# An antibody Fv against ribosomal protein bS6

The Fv covers the β-sheet face of bacterial small ribosomal subunit protein bS6, along with a neighbouring helix and loop. Heavy CDR-H3 pairs with a target strand, backbone to backbone, while the light chain meets a patch of charged and hydrophobic side chains.

Target: MLPIMMRQYELMVVFRPDFDTKQRDEALRKLIGSVKVIEVTDLGKKRLAYPIAKHEEGIYVLAKLEGEALKVGDIEKQARLVPDVIRYLLTATK

Starting design: VH: QVQLVQSGAEVKKPGSSVKVSCRASGGDFDINFISWVRQAPGQGLEWMGGIFISSGTTHYAQKFQGRVTITADASTSTAYMELSSLRSEDTAVYYCARSLGYGFARDGPYATWLDYWGQGTLVTVSS VL: AIRMTQSPSSVSASVGDRVTITCRASQSIIFLLAWYQQKPGKAPKLLIYSASKLQSGVPSRFSGSGSGTDFTLTISSLQPEDFATYYCQQYDSPDGTFGPGTKVDIK

Backbone model:
């Protein structure tokens, strides 16, 4: 049996400040597609150092992900379709 | 392994421009975000701006807005930083550096930590 | 803009000493902080990211801690190659603001 190469990622997503938990979960799934979610941590609402899309606050959520290689272009395409995600930070952890 | 190789040292007159290149080799360049950081003699590190090579999307530090232009050539994995209207206080070592991860905001990309650094390019501005 | 401060500005230490360097942000940056080492004439080298995560290839005598506004880099037993200047960097905002640096000198 050939091993499948699994990678781990941390994805921090910043949502517009009035986006509820259900809305955030749906947007996250759209952003990452079928990648397995290991853990989601709500880091809370926080003042932004600079306004992003005219928002001065955002809700920070950290997602730990596992799956086959995540394509950067796929996240960018999905982010254009989900304007309530005002920024994200993708890190390969393993 | 990832390497960042920069163009050589330059001596420039006030009022002129300088363009420094940074070629990335090795590694996976789909996620390359290249930052430019300078360090004046005896001074600390100052982030100038950066570029996401695959899309060409840029972000500049407010201090350098209007004087710095960062571009990239994805086919050669090379980033460029051009600084115009040079003054003597622009004398510094200019580094390019790569982020292992990358960020994106609606208004442009932003740097994370910088895990690979070029060797630096000394730019001396004197009359 | 997020301002970063470091203390002390310099420290004299002997090989084998425990050295602690502090970095403070003007507002919460959660854990979005990195530490760098720079030797004269060389590019900075990443030591710690995400406040406490050790970069691959960095000796385990280096450790980072803290969250929010207050962060610490610790060198548990100083080695001859550790005499350098250390910088923190926040990356909660696009400009990636650096601290002013802490110089660690031989006593």
């Amino acid at each position: 049996m050939l091993p499948i190469m699994m990678r781990q990622y941390e994805l921090m997503v910043v949502f517009r400040p009035d986006f509820d938990t259900k809305q955030r979960d749906e947007a996250l799934r759209k952003l990452i597609g079928s990648v397995k979610v290991i853990e989601v941590t709500d880091l809370g609402k926080k003042r932004l150092a600079y306004p992003i899309a005219k928002h001065e606050e955002g809700i920070y959520v950290l997602a730990k992900l596992e799956g086959e290689a995540l394509k950067v272009g796929d996240i960018e395409k999905q982010a254009r379709l989900v304007p309530d995600v005002i920024r994200y930070l993708l890190t390969a952890t393993k | 392994q990832v390497q960042l190789v920069q163009s050589g040292a330059e001596v420039k007159k006030p009022g002129s421009s300088v363009k420094v290149s940074c070629r990335a080799s090795g590694g996976d360049f789909d996620i390359n975000f290249i930052s430019w950081v300078r360090q004046a003699p005896g001074q600390g590190l100052e982030w100038m701006g950066g570029i996401f090579i695959s899309s060409g999307t840029t972000h500049y530090a407010q201090k350098f807005q209007g004087r710095v232009t960062i571009t990239a050539d994805a086919s050669t994995s090379t980033a460029y930083m051009e600084l115009s209207s040079l003054r003597s206080e622009d004398t510094a070592v200019y580094y390019c550096a790569r982020s292992l991860g990358y960020g994106f905001a609606r208004d442009g990309p932003y740097a994370t930590w910088l895990d690979y650094w070029g060797q630096g390019t000394l730019v001396t501005v004197s009359s | 803009a997020i301002r970063m401060t470091q203390s002390p500005s310099s420290v004299s230490a002997s090989v084998g000493d425990r050295v602690t360097i502090t970095c403070r942000a003007s507002q919460s940056i959660i854990f979005l902080l990195a530490w760098y080492q720079q030797k004269p004439g060389k590019a900075p080298k990443l030591l710690i990211y995400s406040a406490s995560k050790l970069q691959s290839g960095v000796p385990s005598r280096f450790s980072g801690s803290g969250s929010g506004t207050d962060f610490t880099l610790t060198i548990s037993s100083l080695q001859p190659e550790d005499f350098a200047t250390y910088y923190c960097q926040q990356y909660d905002s696009p400009d990636g603001t650096f601290g002013p640096g802490t110089k660690v000198d031989i006593k």

All structures and binding effects here come from computation, not measurement. Numbering runs sequentially along each chain, without an antibody scheme. Binder residues are marked heavy or light, and unmarked residues are the target's. Each mutant is built from and compared with the reference, the best design so far.

## The rim and the basic patch

Light D95I replaces a CDR-L3 aspartate that has no lasting contact with the target. Introduce it and you get no shift in predicted binding. The isoleucine finds no partner either, which probably explains the indifference, although light F31 loses touch with L62.

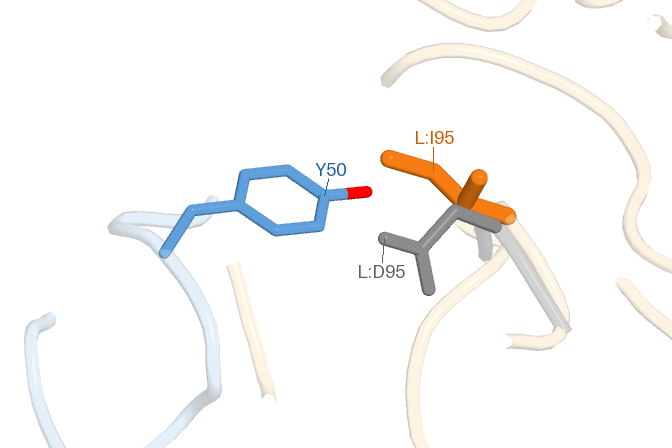
Light D95I near target Y50, with the old side chain gray, the new one orange and target residues blue. Each close-up shows one of several predicted models, with close polar atoms joined by dashes; some don't hold up in repeat predictions, and the text doesn't count them.

Heavy R106I removes a CDR-H3 arginine that lies against A53, P83 and I86 and hydrogen-bonds to the backbone of A79, V82, V85 and I86. The mutant is predicted to be neither stronger nor weaker. Isoleucine only grazes I52, A53 and I86, so the arginine's network may be worth less than it looks.

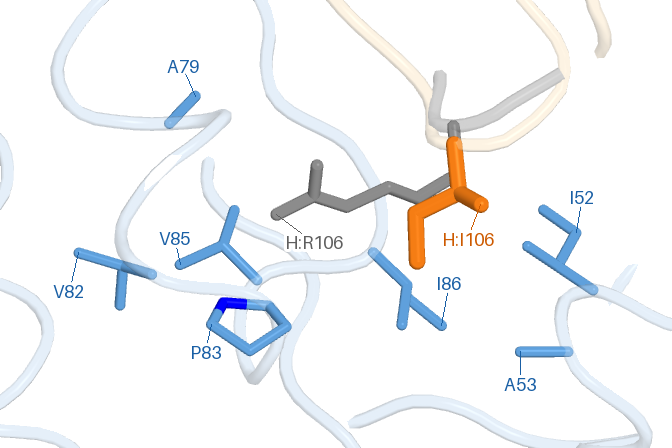
Heavy R106I among target I52, A53, A79, P83 and I86.

Heavy I31Y + light D92Q changes a CDR-H1 contact with V72 and a CDR-L3 aspartate that forms salt bridges with K46 and R87 and a hydrogen bond with Y60. Modelled binding is unaltered. The tyrosine covers V72 and G73, while the glutamine gives up the salt bridges but hydrogen-bonds to Y60 and R87. Those bonds may suffice, or the swaps may offset each other.

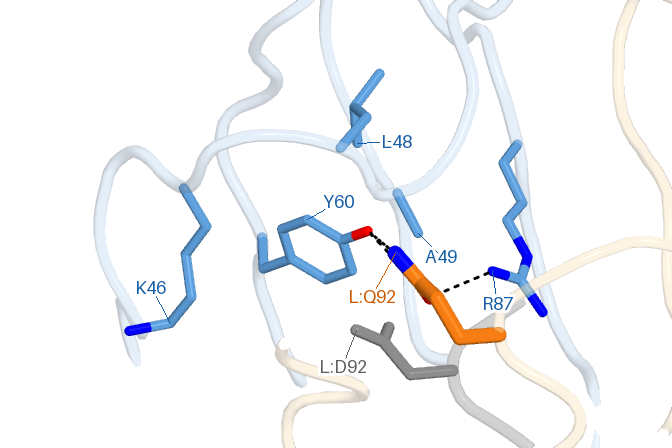
Light D92Q with target K46, Y60 and R87.

## CDR-H3 along the target strand

Heavy Y102M + heavy D107L replaces a ring resting on V72, Y88 and L90, and an aspartate skimming P51, I52 and A53. Make both swaps and predicted binding declines. Methionine keeps only the backbone bond to L90, leucine has no stable partner, and heavy R106 loses part of its hold. Lost aromatic packing is a plausible cause, though neither swap is tested alone.

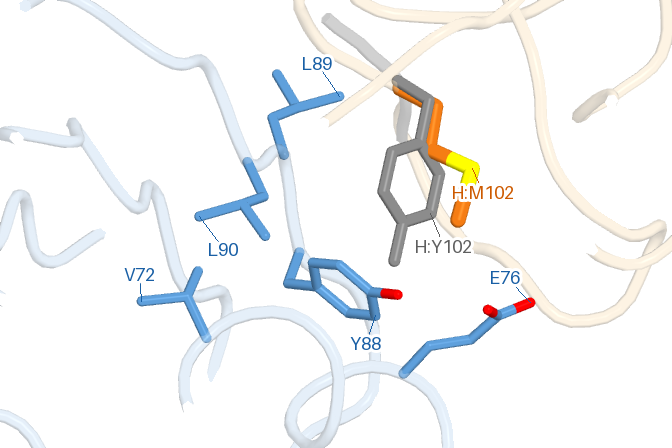
Heavy Y102M against target V72, Y88 and L90.

Heavy G101T adds a side chain where glycine brushes L90 and T91. This mutant is computed to bind about as well as the reference, still the starting design. Threonine merely skims L89, L90 and T91, apparently fitting without adding anything useful.

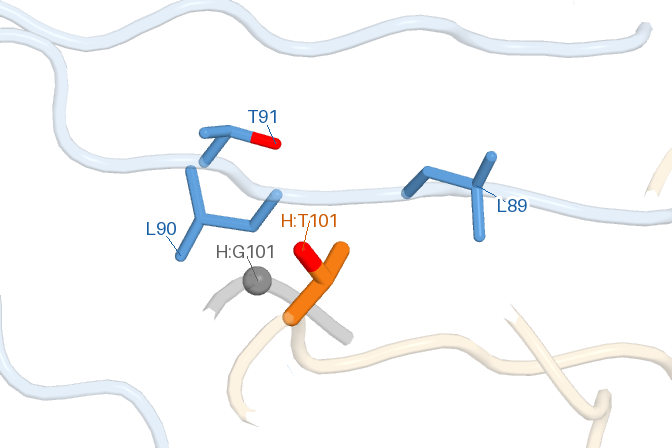
Heavy G101T beside target L89, L90 and T91.

Heavy F104R + heavy D107Y changes a phenylalanine that meets Y88 through packing and a backbone bond, together with the same lightly engaged aspartate. The model reports impaired binding. Arginine keeps the Y88 contacts and forms a salt bridge with E76, and tyrosine reaches Y50. However, heavy Y102 leaves V72, heavy A105 leaves I52 and heavy R106 releases A79, so the gains may not repay the disturbance to the loop.

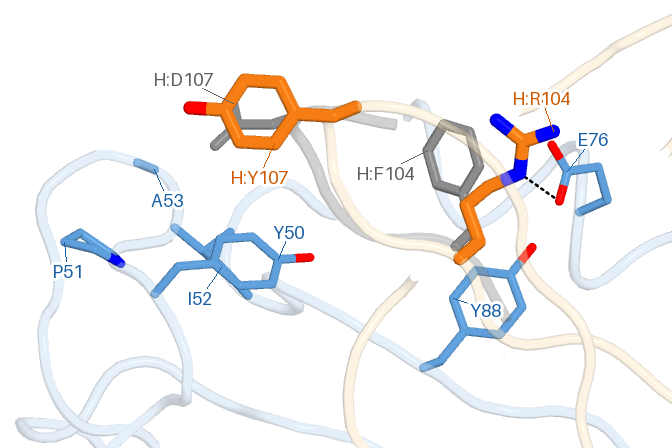
Heavy F104R + heavy D107Y with target Y50, E76 and Y88.

Heavy L100N replaces a leucine in glancing contact with A92. Introduce it and predicted binding improves, making this the new reference. Asparagine hydrogen-bonds to the A92 backbone through both its main chain and its side chain, which likely secures this end of the strand pairing. Heavy I31 gains Y9, heavy F104 gains E76 and heavy T112 gains T91, while heavy A105 and heavy R106 shed some contacts.

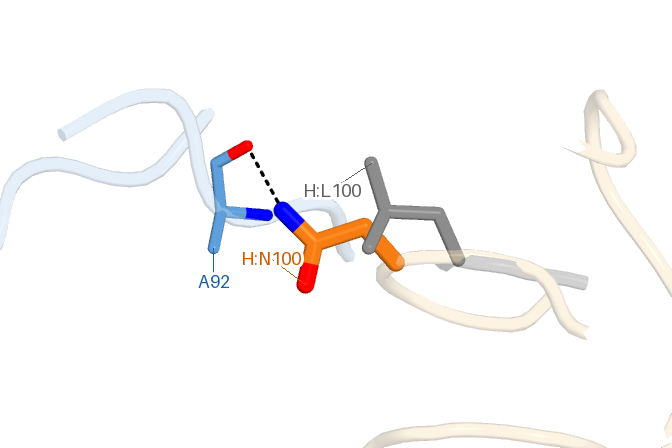
Heavy L100N beside target A92.

Heavy A105E + heavy W113Y changes an alanine now just brushing Y50, I86 and R87, and a tryptophan lying on T91. The mutant is the stronger predicted binder, and both swaps carry forward. Glutamate packs against Y50 and R87, hydrogen-bonding to the first and pairing with the charge of the second. The tyrosine only grazes T91 and A92. The glutamate's chemistry suits its site, but the credit belongs to the pair.

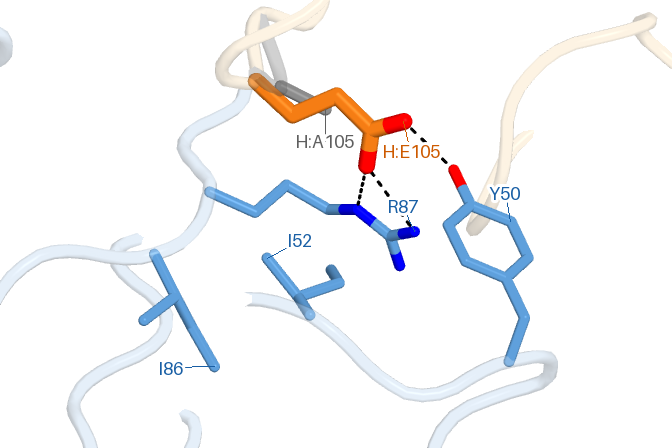
Heavy A105E with target Y50, I86 and R87.

Heavy T57R + heavy G103D alters a CDR-H2 threonine without persistent target contact and a glycine lightly touching Y88 and L89. Modelled binding is severely impaired. The arginine stays unengaged, while the aspartate forms a salt bridge with R87 and rests on L89. Meanwhile heavy Y102 loses its Y88 hydrogen bond and L90 packing, and heavy F52 leaves V72. A side chain in place of the glycine may displace the loop, though the swaps cannot be separated.

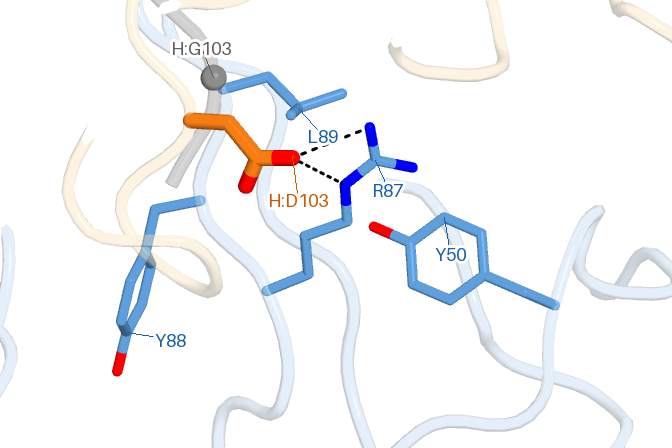
Heavy G103D near target R87, Y88 and L89.

Heavy F104W enlarges a ring that now sits against E76, A79, R80 and Y88. Put it in and you get better predicted binding, and a new reference. Tryptophan preserves that packing and the Y88 backbone bond while adding a hydrogen bond to E76, and heavy R106 regains A79. The indole probably suits this site because it offers both a broad face and a hydrogen-bond donor.

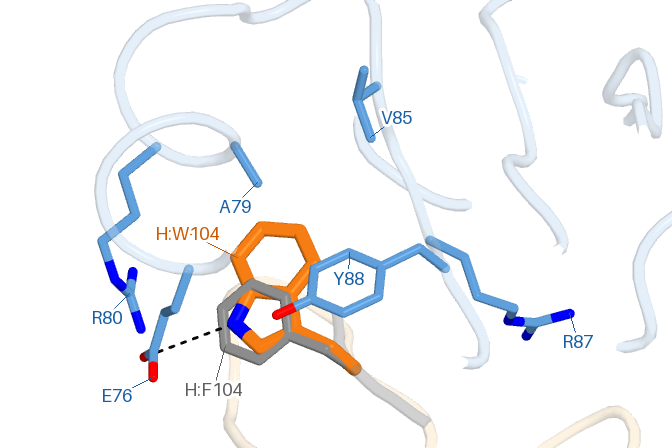
Heavy F104W among target E76, A79, R80 and Y88.

## The sheet face and the loop around Y50

Light L32I + light D92S changes a CDR-L1 leucine grazing M12 and L89, and the aspartate that engages K46, Y60 and R87. The mutant is predicted to be the weaker binder. Isoleucine settles on L89, but serine retains only the backbone bond to R87, and light Q27 and light S28 lose their bonds to R47 and K46. Since glutamine was tolerated earlier, serine's short reach may matter more than its lack of charge, although the accompanying swaps and references differ.

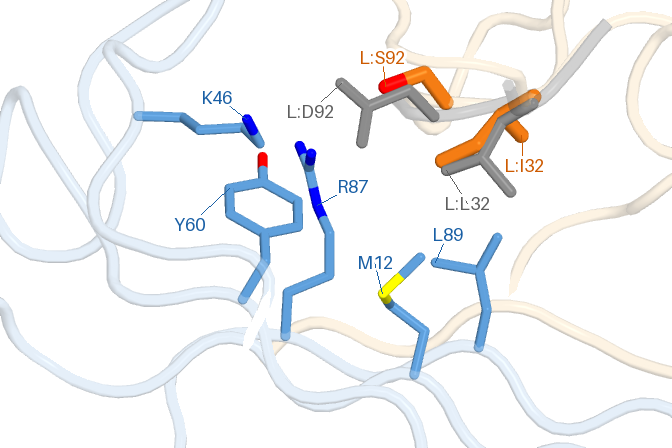
Light L32I + light D92S with target M12, K46, Y60, R87 and L89.

Light I30W + light P94W replaces a CDR-L1 isoleucine lying on K46 and Y60 and a CDR-L3 proline lying on Y50. The model gives impaired binding. The first tryptophan contacts L43 and K46 but not Y60, and the second hardly meets Y50. Despite some packing gained elsewhere, the bulky rings seem to fit less well than the compact originals.

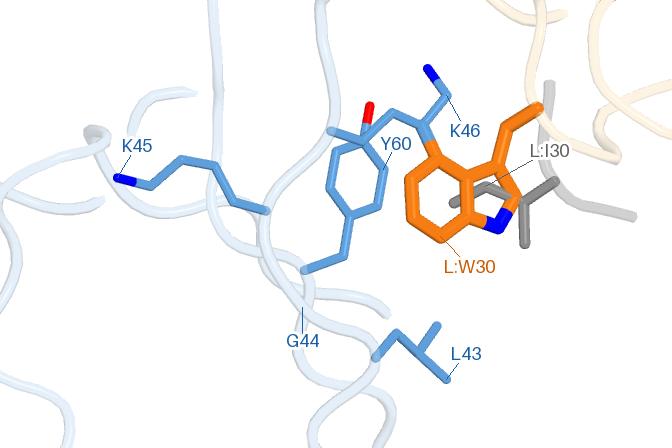
Light I30W near target L43, K46 and Y60.

Light Q27I + light I30K changes that same isoleucine and a CDR-L1 glutamine that touches A49 and hydrogen-bonds to the R47 backbone. Introduce the pair and predicted binding falls. The packing at both positions survives, and lysine takes over the R47 bond, but K46 loses its links to light S28 and light D92. A positive charge beside K46 may be unwelcome.

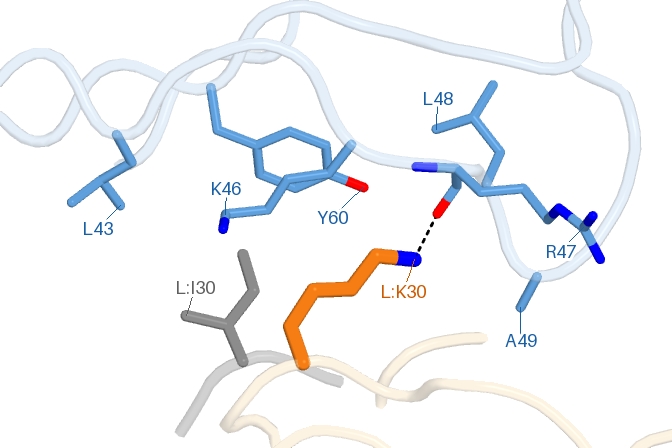
Light I30K beside target K46, R47 and Y60.

Heavy E105M + light Q27E replaces the glutamate bound to Y50 and R87 and the glutamine at R47 and A49. This mutant is computed to bind more weakly than the reference. Methionine still lies on Y50 but makes neither the hydrogen bond nor the salt bridge, and the new glutamate only brushes R47 and A49. Lost polar contacts at either site could be responsible.

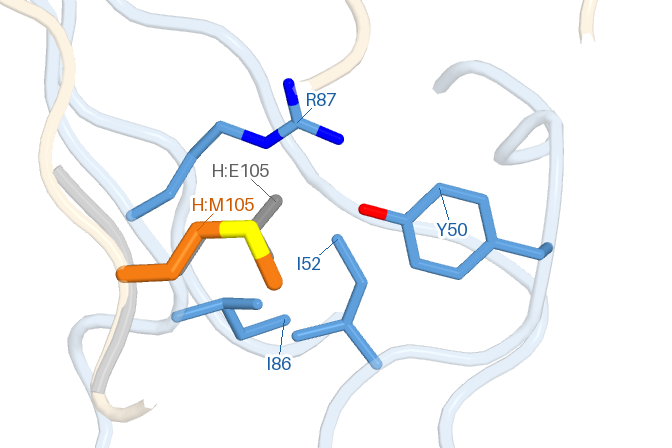
Heavy E105M with target Y50, I52 and R87.

## The strand at L90 and T91

Heavy G101A adds a methyl group to the glycine skimming L90 and T91. Modelled binding is greatly impaired. Alanine rests on T91, but heavy Y102 trades its Y88 hydrogen bond for one to E76 and loses its L90 packing, while heavy W104 moves from R80 to R87. The larger threonine was tolerated in the starting design, so size alone cannot explain this. The remodelled loop may be less accommodating.

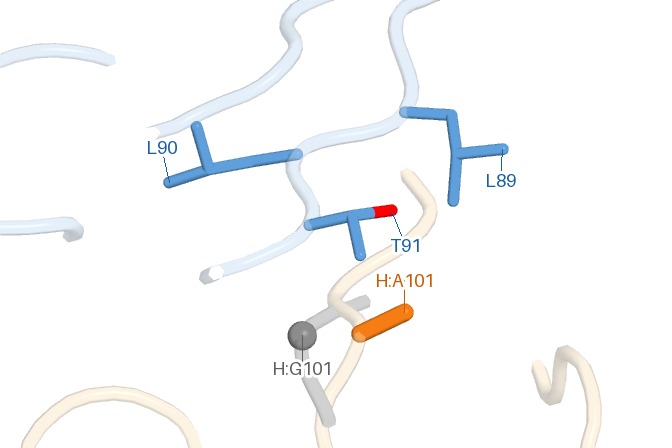
Heavy G101A beside target L89, L90 and T91.

## The whole interface

The best design carries heavy L100N + heavy F104W + heavy A105E + heavy W113Y. It is predicted to bind far better than the start, and its interface is modelled with confidence.

Final design: VH: QVQLVQSGAEVKKPGSSVKVSCRASGGDFDINFISWVRQAPGQGLEWMGGIFISSGTTHYAQKFQGRVTITADASTSTAYMELSSLRSEDTAVYYCARSNGYGWERDGPYATYLDYWGQGTLVTVSS VL: AIRMTQSPSSVSASVGDRVTITCRASQSIIFLLAWYQQKPGKAPKLLIYSASKLQSGVPSRFSGSGSGTDFTLTISSLQPEDFATYYCQQYDSPDGTFGPGTKVDIK

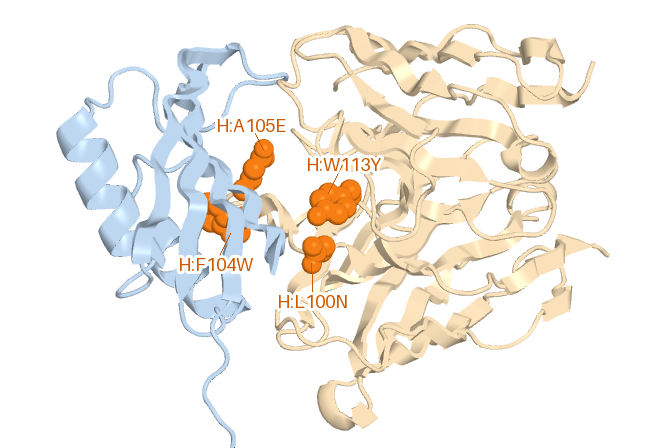
The final complex, with the target pale blue, the binder pale orange and side chains that differ from the start as orange spheres.

The predictions favor a CDR-H3 that follows the target backbone from Y88 to A92. That means an amide at heavy 100, a tyrosine at heavy 102 against Y88 and L90, and a tryptophan at heavy 104 reaching E76. They also support, through paired swaps only, an acid at heavy 105 for Y50 and R87, a polar side chain at light 92 that reaches Y60 and R87, glutamine at light 27, and compact nonpolar residues at light 30 and light 94. Light 95 and heavy 106 look tolerant, at least in the starting design.

The predictions argue against bulk or positive charge at light 30 and against replacing the glycines at heavy 101 and heavy 103 in the improved loop. A new salt bridge does not guarantee a gain, and every mutant that takes the packing at heavy 102 away from L90 is predicted to bind worse.